# Antibody replacements against an Rrf2 family transcriptional regulator

The target, an Rrf2 family transcriptional regulator from Synergistota: MAKVAGFSEATYIGLHAMVLIAQKNGERISIRDMAEAMCVSEAHLAKVVMRLAHTGLISTTRGPGGGAVLAKKPKEISFLDIVEAIEGPLENSNCVFGKSKCSHNECIFGDFLVKMTKEAKEWLRSKTLDGFLKKT

The starting antibody Fv, numbered sequentially along each chain: VH: EVQLVESGGGLIQPGGSLRLSCAASGLDISDYGMSWVRQAPGKGLEWVSVLYPAGDTYYAGSVKGRFTISRDNSKNTLYLQMNSLRAEDTAVYYCARLIAVAIFYVWGQGTTVTVSS VL: DIQMTQSPSSLSASVGDRVTITCRASQSVNFGANWYQQKPGKAPKLLIYATDRLQSGVPSRFSGSGSGTDFTLTISSLQPEDFATYYCQQSDSRDRFTFGPGTKVDIK

Predicted complex (target, then binder):
Amino acid sequence: MAKVAGFSEATYIGLHAMVLIAQKNGERISIRDMAEAMCVSEAHLAKVVMRLAHTGLISTTRGPGGGAVLAKKPKEISFLDIVEAIEGPLENSNCVFGKSKCSHNECIFGDFLVKMTKEAKEWLRSKTLDGFLKKT
Amino acid sequence: EVQLVESGGGLIQPGGSLRLSCAASGLDISDYGMSWVRQAPGKGLEWVSVLYPAGDTYYAGSVKGRFTISRDNSKNTLYLQMNSLRAEDTAVYYCARLIAVAIFYVWGQGTTVTVSS
Amino acid sequence: DIQMTQSPSSLSASVGDRVTITCRASQSVNFGANWYQQKPGKAPKLLIYATDRLQSGVPSRFSGSGSGTDFTLTISSLQPEDFATYYCQQSDSRDRFTFGPGTKVDIK
Repeated sequence: MAKVAGFSEATYIGLHAMVLIAQKNGERISIRDMAEAMCVSEAHLAKVVMRLAHTGLISTTRGPGGGAVLAKKPKEISFLDIVEAIEGPLENSNCVFGKSKCSHNECIFGDFLVKMTKEAKEWLRSKTLDGFLKKT
Repeated sequence: EVQLVESGGGLIQPGGSLRLSCAASGLDISDYGMSWVRQAPGKGLEWVSVLYPAGDTYYAGSVKGRFTISRDNSKNTLYLQMNSLRAEDTAVYYCARLIAVAIFYVWGQGTTVTVSS
Repeated sequence: DIQMTQSPSSLSASVGDRVTITCRASQSVNFGANWYQQKPGKAPKLLIYATDRLQSGVPSRFSGSGSGTDFTLTISSLQPEDFATYYCQQSDSRDRFTFGPGTKVDIK
């Protein structure tokens, strides 16, 4: 299904998971509890959580009393950090095909993709996890 | 294209001070964690300091209290103020842009600091 | 603090060989590992992030794996341009970054 915003399902899951983890205020939350709260499969969520952990955004532990917790202060984690942890760097602003050079003398999109990327980055950087804690 | 260009290195006596600069182009440094990493001659990489977008700073124990990381967003430039320099601070100093808070994604070419009598 | 070790510290191999470099953290913080390549006189370059993700422009002969305290960088078919020192890196939960001591790869 096509959507207006072009982020993967994993990115939407990652953003929601990070907000849930931040809302626990340092208490751990299990993958099962997050999956129930988000209405997603544990298997899919576990893959996203592993990515977030391996990029240094969260810390996880196994076993009773285990789960996920932020690895950095909420004010230090922007939505841009989360998106790039899952999607990789948002650096493909020159070509929709991801090529470093194009066979055309000028891009048929002009600077549209560059502008879209800049606007998306600006919005994503303006949202930090501590903003969601303040609404409790 | 993203570029980081370090400057301000040189020869200095022990106890002296230097300020390193890292001019950025192709990115807004206020969006990302920015870091200094150094490499002594013939040695490995050693993290020095990081500055996050919200303004929080962290330092390696070997430089804490002597070095200060800062930025000037209007000049899109990162700084490292190095005081009370020691021979052990002799190194190439790299500026780096982070992604996802912990991944050293883009590196400058480095500036050399030599601390000797 | 977390300390990182790398094995081997250096190696020599022929073009076409499979090369494996390992990195071990002194304790598990479950953060994954990043890998950097540095050629003599040059700045480091990111190869692999988050344990197993290739950076854009990195040849597919490079791969990463691991979990817990043990992480591996593999070059499936060594090329002459792969002469370099390879560093692993991890953040710890105290907002510090630790690089491994490096593995120097020489081409026969």

All structures and effects on binding are a prediction model's estimates, not measurements.

## Heavy p.Arg97His, light p.Gly32Ala and p.Ser93Arg

Heavy Arg97 in CDR-H3 forms salt bridges with target Glu84 and Glu91, while light Gly32 and Ser93 graze target His54 and Ala71, respectively. Predicted binding is sharply reduced, and the mutant cannot be placed reliably. Histidine is shorter and mostly neutral, so lost charge pairing may contribute.

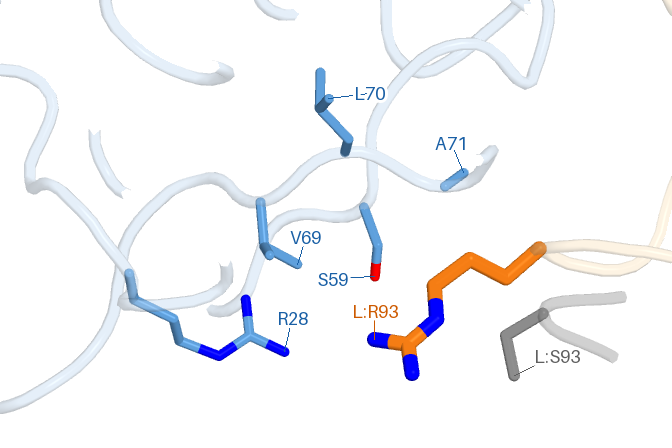
Light p.Ser93Arg near target Ser59 and Ala71, with the old side chain gray, the new one orange and target residues blue. Throughout, dashed lines are the polar contacts of just the one model drawn; the text goes by what most predictions agree on, which may be fewer bonds.

## Heavy p.Ile99Phe, light p.Arg53Leu and p.Ser93Tyr

In the starting design, heavy Ile99 rests on target Pro89, light Arg53 in CDR-L2 lies against target Arg51, and light Ser93 skims target Ala71. Predicted binding is improved, making this mutant the current lead.

Heavy Phe99 spans target Pro89 and Glu84, light Leu53 still contacts target Arg51, and light Tyr93 finds no lasting partner. Broader packing and relief of arginine–arginine repulsion are both plausible contributors.

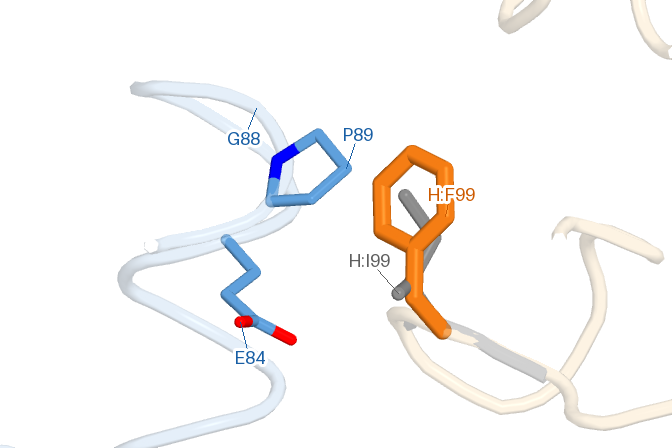
Heavy p.Ile99Phe beside target Glu84, Gly88 and Pro89.

## Heavy p.Val101Phe, light p.Asn30Arg and p.Tyr49Ala

Heavy Val101 nestles among target Leu57, Lys72 and Asp81. Light Asn30 hydrogen-bonds to the backbone of target Thr60, and light framework residue Tyr49 brushes target Gly88. Against the current lead, predicted binding is greatly reduced, with no dependable pose. Phenylalanine may overfill the valine's niche, though either light replacement could also be responsible.

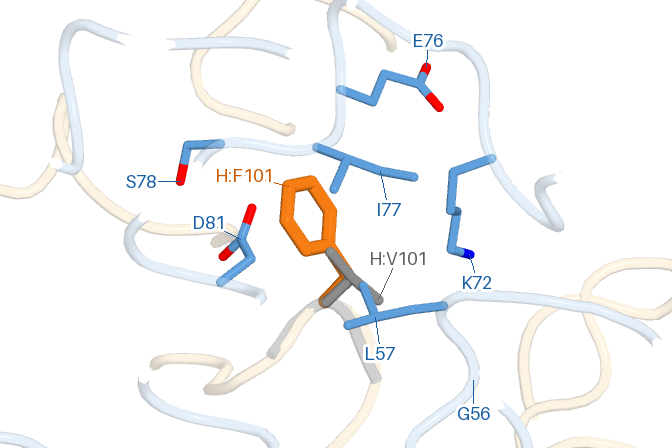
Heavy p.Val101Phe, overlaid on the earlier pose, among target Leu57, Lys72 and Asp81.

## Heavy p.Pro53Arg and p.Val101Thr, light p.Asn30Ser

Heavy Pro53 in CDR-H2 has no consistent target contact. Heavy Val101 occupies its niche, and light Asn30 bonds to target Thr60. With these replacements predicted binding is improved, and all three enter the current lead.

Heavy Arg53 hydrogen-bonds through its backbone to target Glu76 and also bonds to the backbone of target Arg125. Heavy Thr101 keeps valine's neighbors, and its hydroxyl may suit the charged ones. Light Ser30 retains the backbone bond and adds packing on target Thr60. Heavy Tyr52 now leans on target Lys72 and Glu76, while heavy Tyr58 stops packing on the latter. The credit cannot be divided.

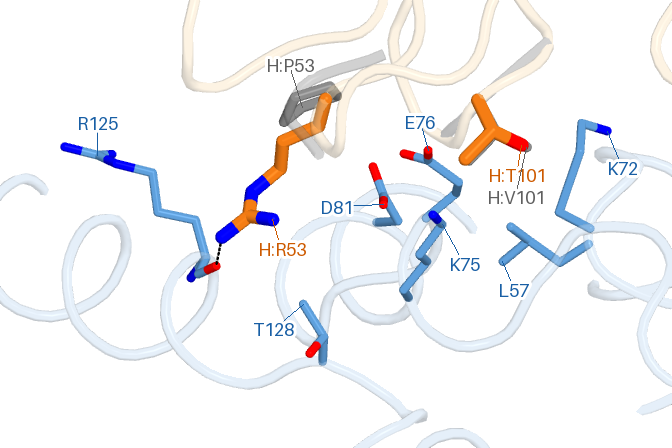
Heavy p.Val101Thr and p.Pro53Arg with target Leu57, Lys72, Glu76, Asp81 and Arg125.

## Heavy p.Tyr52Ile and p.Phe99Leu

Heavy Tyr52 lies against target Lys72 and Glu76, and heavy Phe99 covers target Glu84 and Pro89. Predicted binding is heavily reduced.

Heavy Leu99 keeps the same partners, but heavy Ile52 no longer reaches target Lys72. Heavy Asp56 loses its salt bridge to target Lys75, and heavy Arg53 its bond to target Arg125. A regained bridge between heavy Arg97 and target Glu84 does not compensate. The tyrosine may brace CDR-H2, though it is not tested alone.

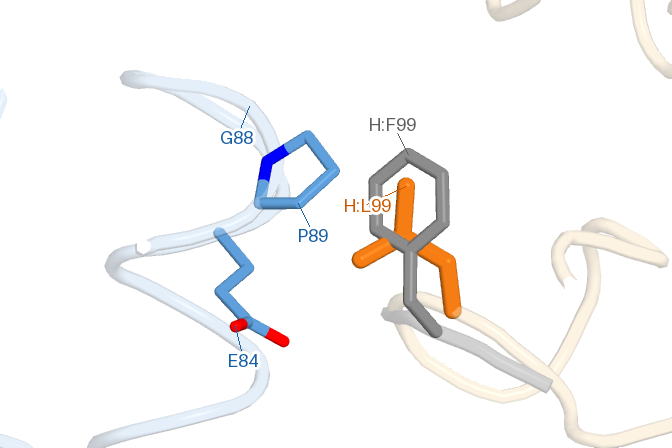
Heavy p.Phe99Leu next to target Glu84, Gly88 and Pro89.

## Heavy p.Tyr32Phe and p.Arg97Lys, light p.Gly32Arg

In the current lead, heavy Tyr32 grazes target Leu80 and Lys121, and heavy Arg97 grazes target Glu84. Light Gly32 shares a backbone-to-backbone hydrogen bond with target His54. The result is much reduced predicted binding and no trustworthy pose. The heavy replacements are conservative, so suspicion falls on light Arg32, which may not fit where the backbones meet.

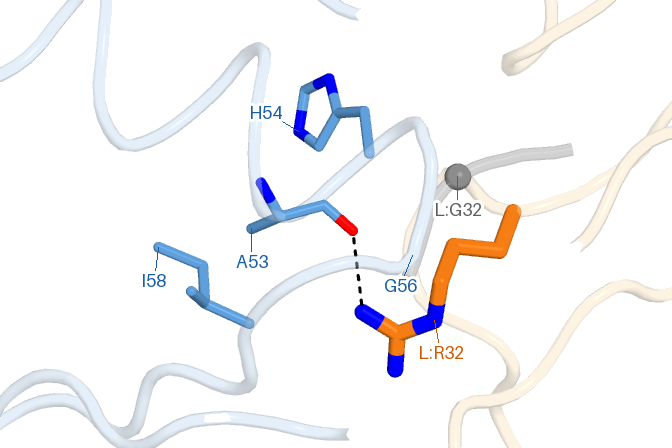
Light p.Gly32Arg near target Ala53, His54 and Gly56.

## Heavy p.Asp56Arg and p.Ala102Leu, light p.Thr51Leu

Heavy Asp56 forms salt bridges with target Lys73 and Lys75, despite sitting near target Glu76. Heavy Ala102 skims target Thr55 and Gly56, and light Thr51 hydrogen-bonds to target His54. Predicted binding is reduced.

Heavy Arg56 pairs with target Glu76 but gives up the lysine bridges and faces the positive target Lys73. Heavy Tyr52 also loses its packing. Heavy Leu102 settles onto target Thr55 and Gly56, while light Leu51 touches target His54 without a hydrogen bond. The polar losses probably outweigh the added packing.

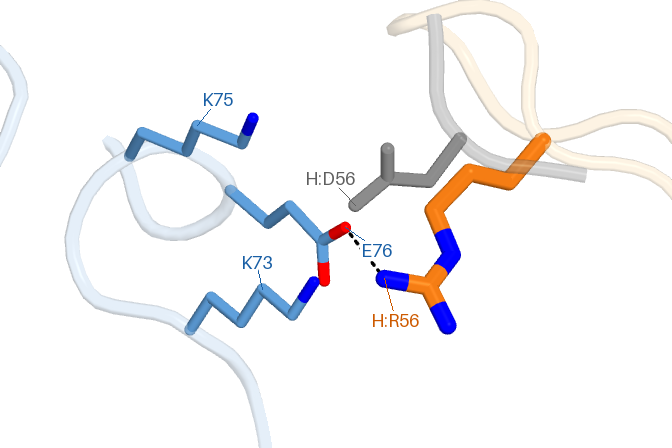
Heavy p.Asp56Arg facing target Lys73, Lys75 and Glu76.

## Heavy p.Tyr58Lys and p.Tyr105Ser

Heavy Tyr58 brushes target Lys73, while heavy Tyr105 rests on target Pro89 and hydrogen-bonds to target Glu91. For this pair, predicted binding is strongly reduced and the docking is uncertain. Serine is probably too short for either job of heavy Tyr105, and the new lysine may repel target Lys73.

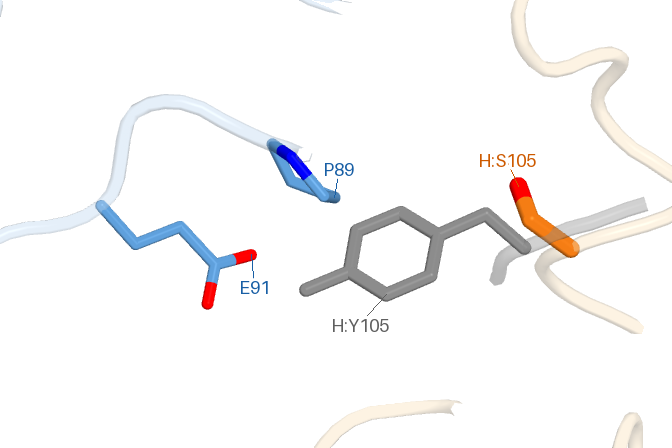
Heavy p.Tyr105Ser beside target Pro89 and Glu91.

## Heavy p.Phe99Trp, light p.Gly32Thr and p.Asp95Trp

Heavy Phe99 covers target Glu84 and Pro89, light Gly32 meets the backbone of target His54, and light Asp95 lies against target Lys72. Predicted binding is again greatly reduced, without a credible pose. Each replacement adds bulk at an existing contact, so crowding is plausible. A negative charge beside the target lysine also disappears.

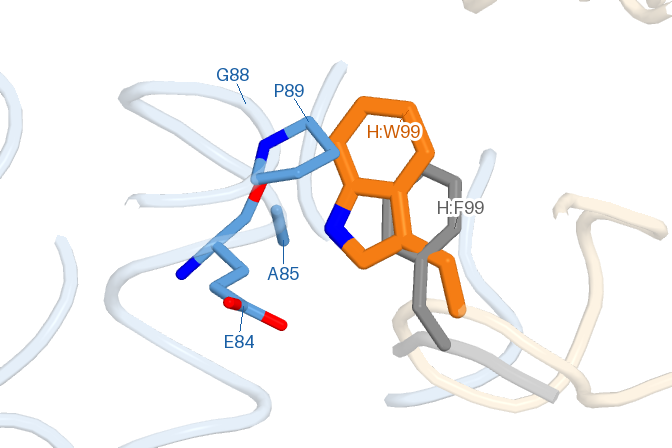
Heavy p.Phe99Trp among target Glu84, Ala85, Gly88 and Pro89.

## Heavy p.Tyr58Thr and p.Phe99Asn

Heavy Tyr58 only just reaches target Lys73, whereas heavy Phe99 packs against target Glu84 and Pro89. Exchanging both rings leaves predicted binding severely reduced and the mutant's placement unresolved. Small, polar asparagine is probably a poor cover for proline, though the threonine may contribute too.

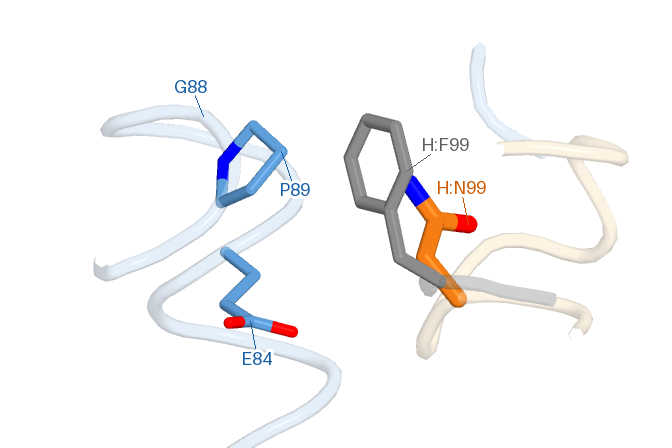
Heavy p.Phe99Asn, superposed on the earlier pose, near target Glu84 and Pro89.

## Heavy p.Arg53Phe, p.Phe99Leu and p.Ala102Thr

Heavy Arg53 hydrogen-bonds with target Glu76 and Arg125, heavy Phe99 sits on target Glu84 and Pro89, and heavy Ala102 grazes target Thr55 and Gly56. Predicted binding is drastically reduced, and no reliable pose emerges. Phenylalanine may suit the polar surroundings of heavy position 53 poorly. Heavy Leu99 also recurs in a large loss, though never alone.

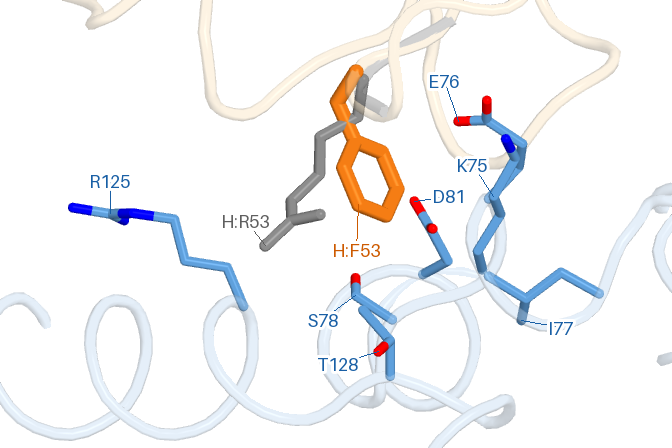
Heavy p.Arg53Phe, set on the earlier pose, with target Glu76, Asp81 and Arg125.

## Heavy p.Asp56Pro, p.Tyr58Phe and p.Tyr105Leu

Heavy Asp56 bridges target Lys73 and Lys75, heavy Tyr58 skims target Lys73, and heavy Tyr105 engages target Pro89 and Glu91. Here predicted binding is steeply reduced, leaving the pose in doubt. Losing a charge and both hydroxyls probably strips away polar contacts, and proline may distort CDR-H2.

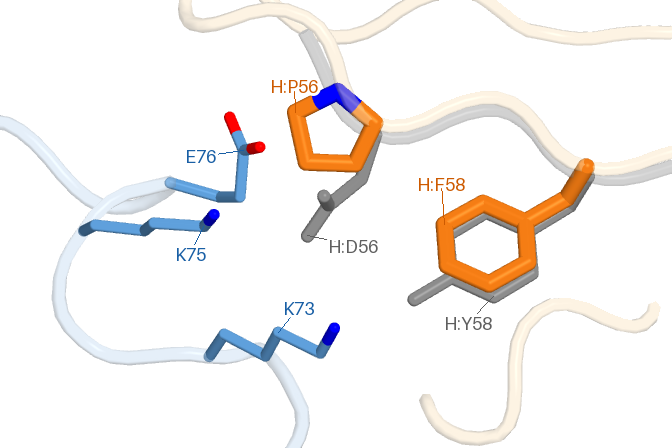
Heavy p.Asp56Pro and p.Tyr58Phe, overlaid on the earlier pose, by target Lys73, Lys75 and Glu76.

## Heavy p.Gly33Ser and light p.Leu53Thr

Heavy Gly33 in CDR-H1 has no regular target partner, and light Leu53 leans on target Arg51. Predicted binding is improved, so both replacements join the current lead.

Light Thr53 keeps the packing and adds a hydrogen bond to target Arg51, a likely benefit. Heavy Ser33 makes no lasting contact but may act indirectly: heavy Asp31 gains a backbone hydrogen bond to target Arg125, and heavy Arg53 now packs on that residue. Heavy Ala54 lets go of target Lys75.

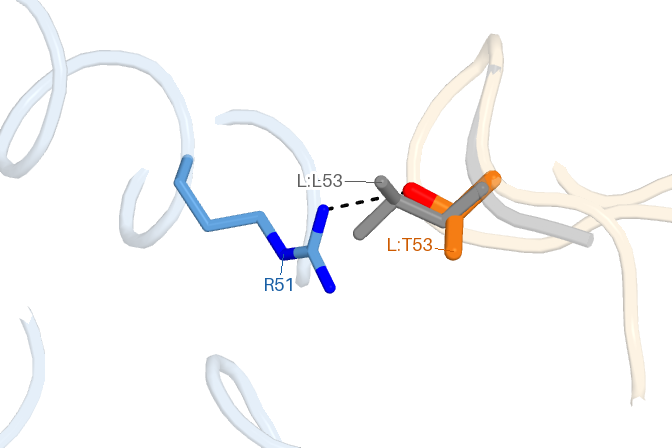
Light p.Leu53Thr beside target Arg51.

## Heavy p.Asp31Trp and p.Arg53His

Both old residues engage target Arg125: heavy Asp31 forms a salt bridge, and heavy Arg53 bonds to its backbone despite their like charges. Predicted binding is essentially unchanged, and the current lead stays.

Heavy Trp31 spreads over target Lys121, Glu122 and Arg125, while heavy His53 makes only glancing contacts. Broader packing and less repulsion may offset the lost polar bonds.

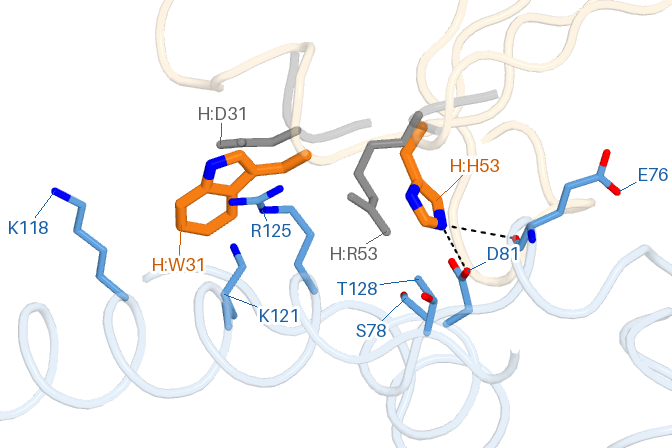
Heavy p.Arg53His and p.Asp31Trp with target Glu76, Asp81, Lys121 and Arg125.

## Heavy p.Tyr58Arg and light p.Ala50Arg

Heavy Tyr58 now hydrogen-bonds to target Lys73 and Glu76, and light Ala50 sits against target His54. Predicted binding is sharply reduced, with no convincing pose. The arginines may meet like charges at target Lys73 and Arg51, and the one replacing alanine may lack room.

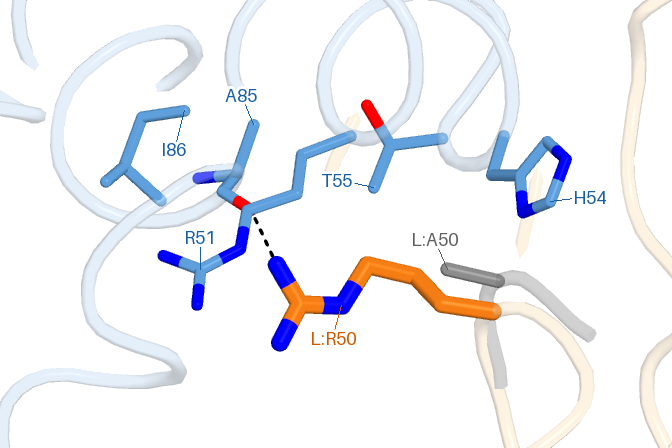
Light p.Ala50Arg near target Arg51, His54 and Thr55.

## The best design and what the target wants

The best design carries heavy p.Gly33Ser, p.Pro53Arg, p.Ile99Phe and p.Val101Thr, with light p.Asn30Ser, p.Arg53Thr and p.Ser93Tyr. Its modelled interface is confident, and predicted binding is greatly improved over the start.

Its sequence: VH: EVQLVESGGGLIQPGGSLRLSCAASGLDISDYSMSWVRQAPGKGLEWVSVLYRAGDTYYAGSVKGRFTISRDNSKNTLYLQMNSLRAEDTAVYYCARLFATAIFYVWGQGTTVTVSS VL: DIQMTQSPSSLSASVGDRVTITCRASQSVSFGANWYQQKPGKAPKLLIYATDTLQSGVPSRFSGSGSGTDFTLTISSLQPEDFATYYCQQSDYRDRFTFGPGTKVDIK

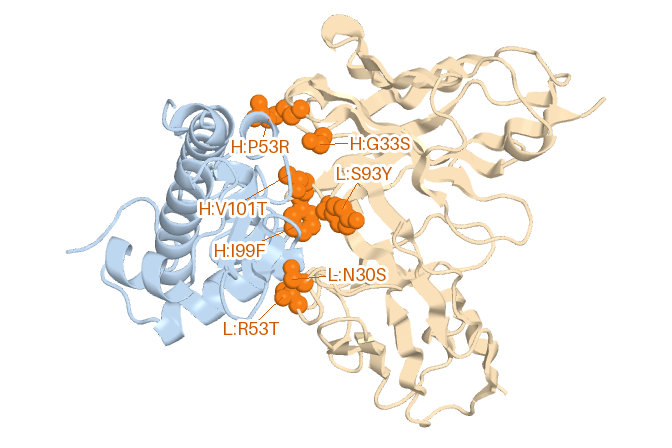
The whole final complex, with the target pale blue, the binder pale orange and side chains differing from the start as orange spheres.

Since replacements always come in groups, each preference is an inference. In CDR-H3, the predictions favor phenylalanine at heavy 99 and tyrosine at heavy 105 over the target's Pro89 loop, with a compact threonine at heavy 101. In CDR-H2, they favor aspartate at heavy 56 for target Lys73 and Lys75, flanked by tyrosines at heavy 52 and 58. Target Arg125 appears more tolerant, accepting either Asp31 with Arg53 or Trp31 with His53 on the heavy chain.

On the light chain, the predictions favor small residues: Gly32, Ala50 and Thr51 against target His54, Ser30 at target Thr60, and an uncharged hydrogen-bonding Thr53 for target Arg51. They argue against adding bulk at these close contacts, stripping the heavy tyrosines, or pointing positive charges at target Arg51 and Lys73.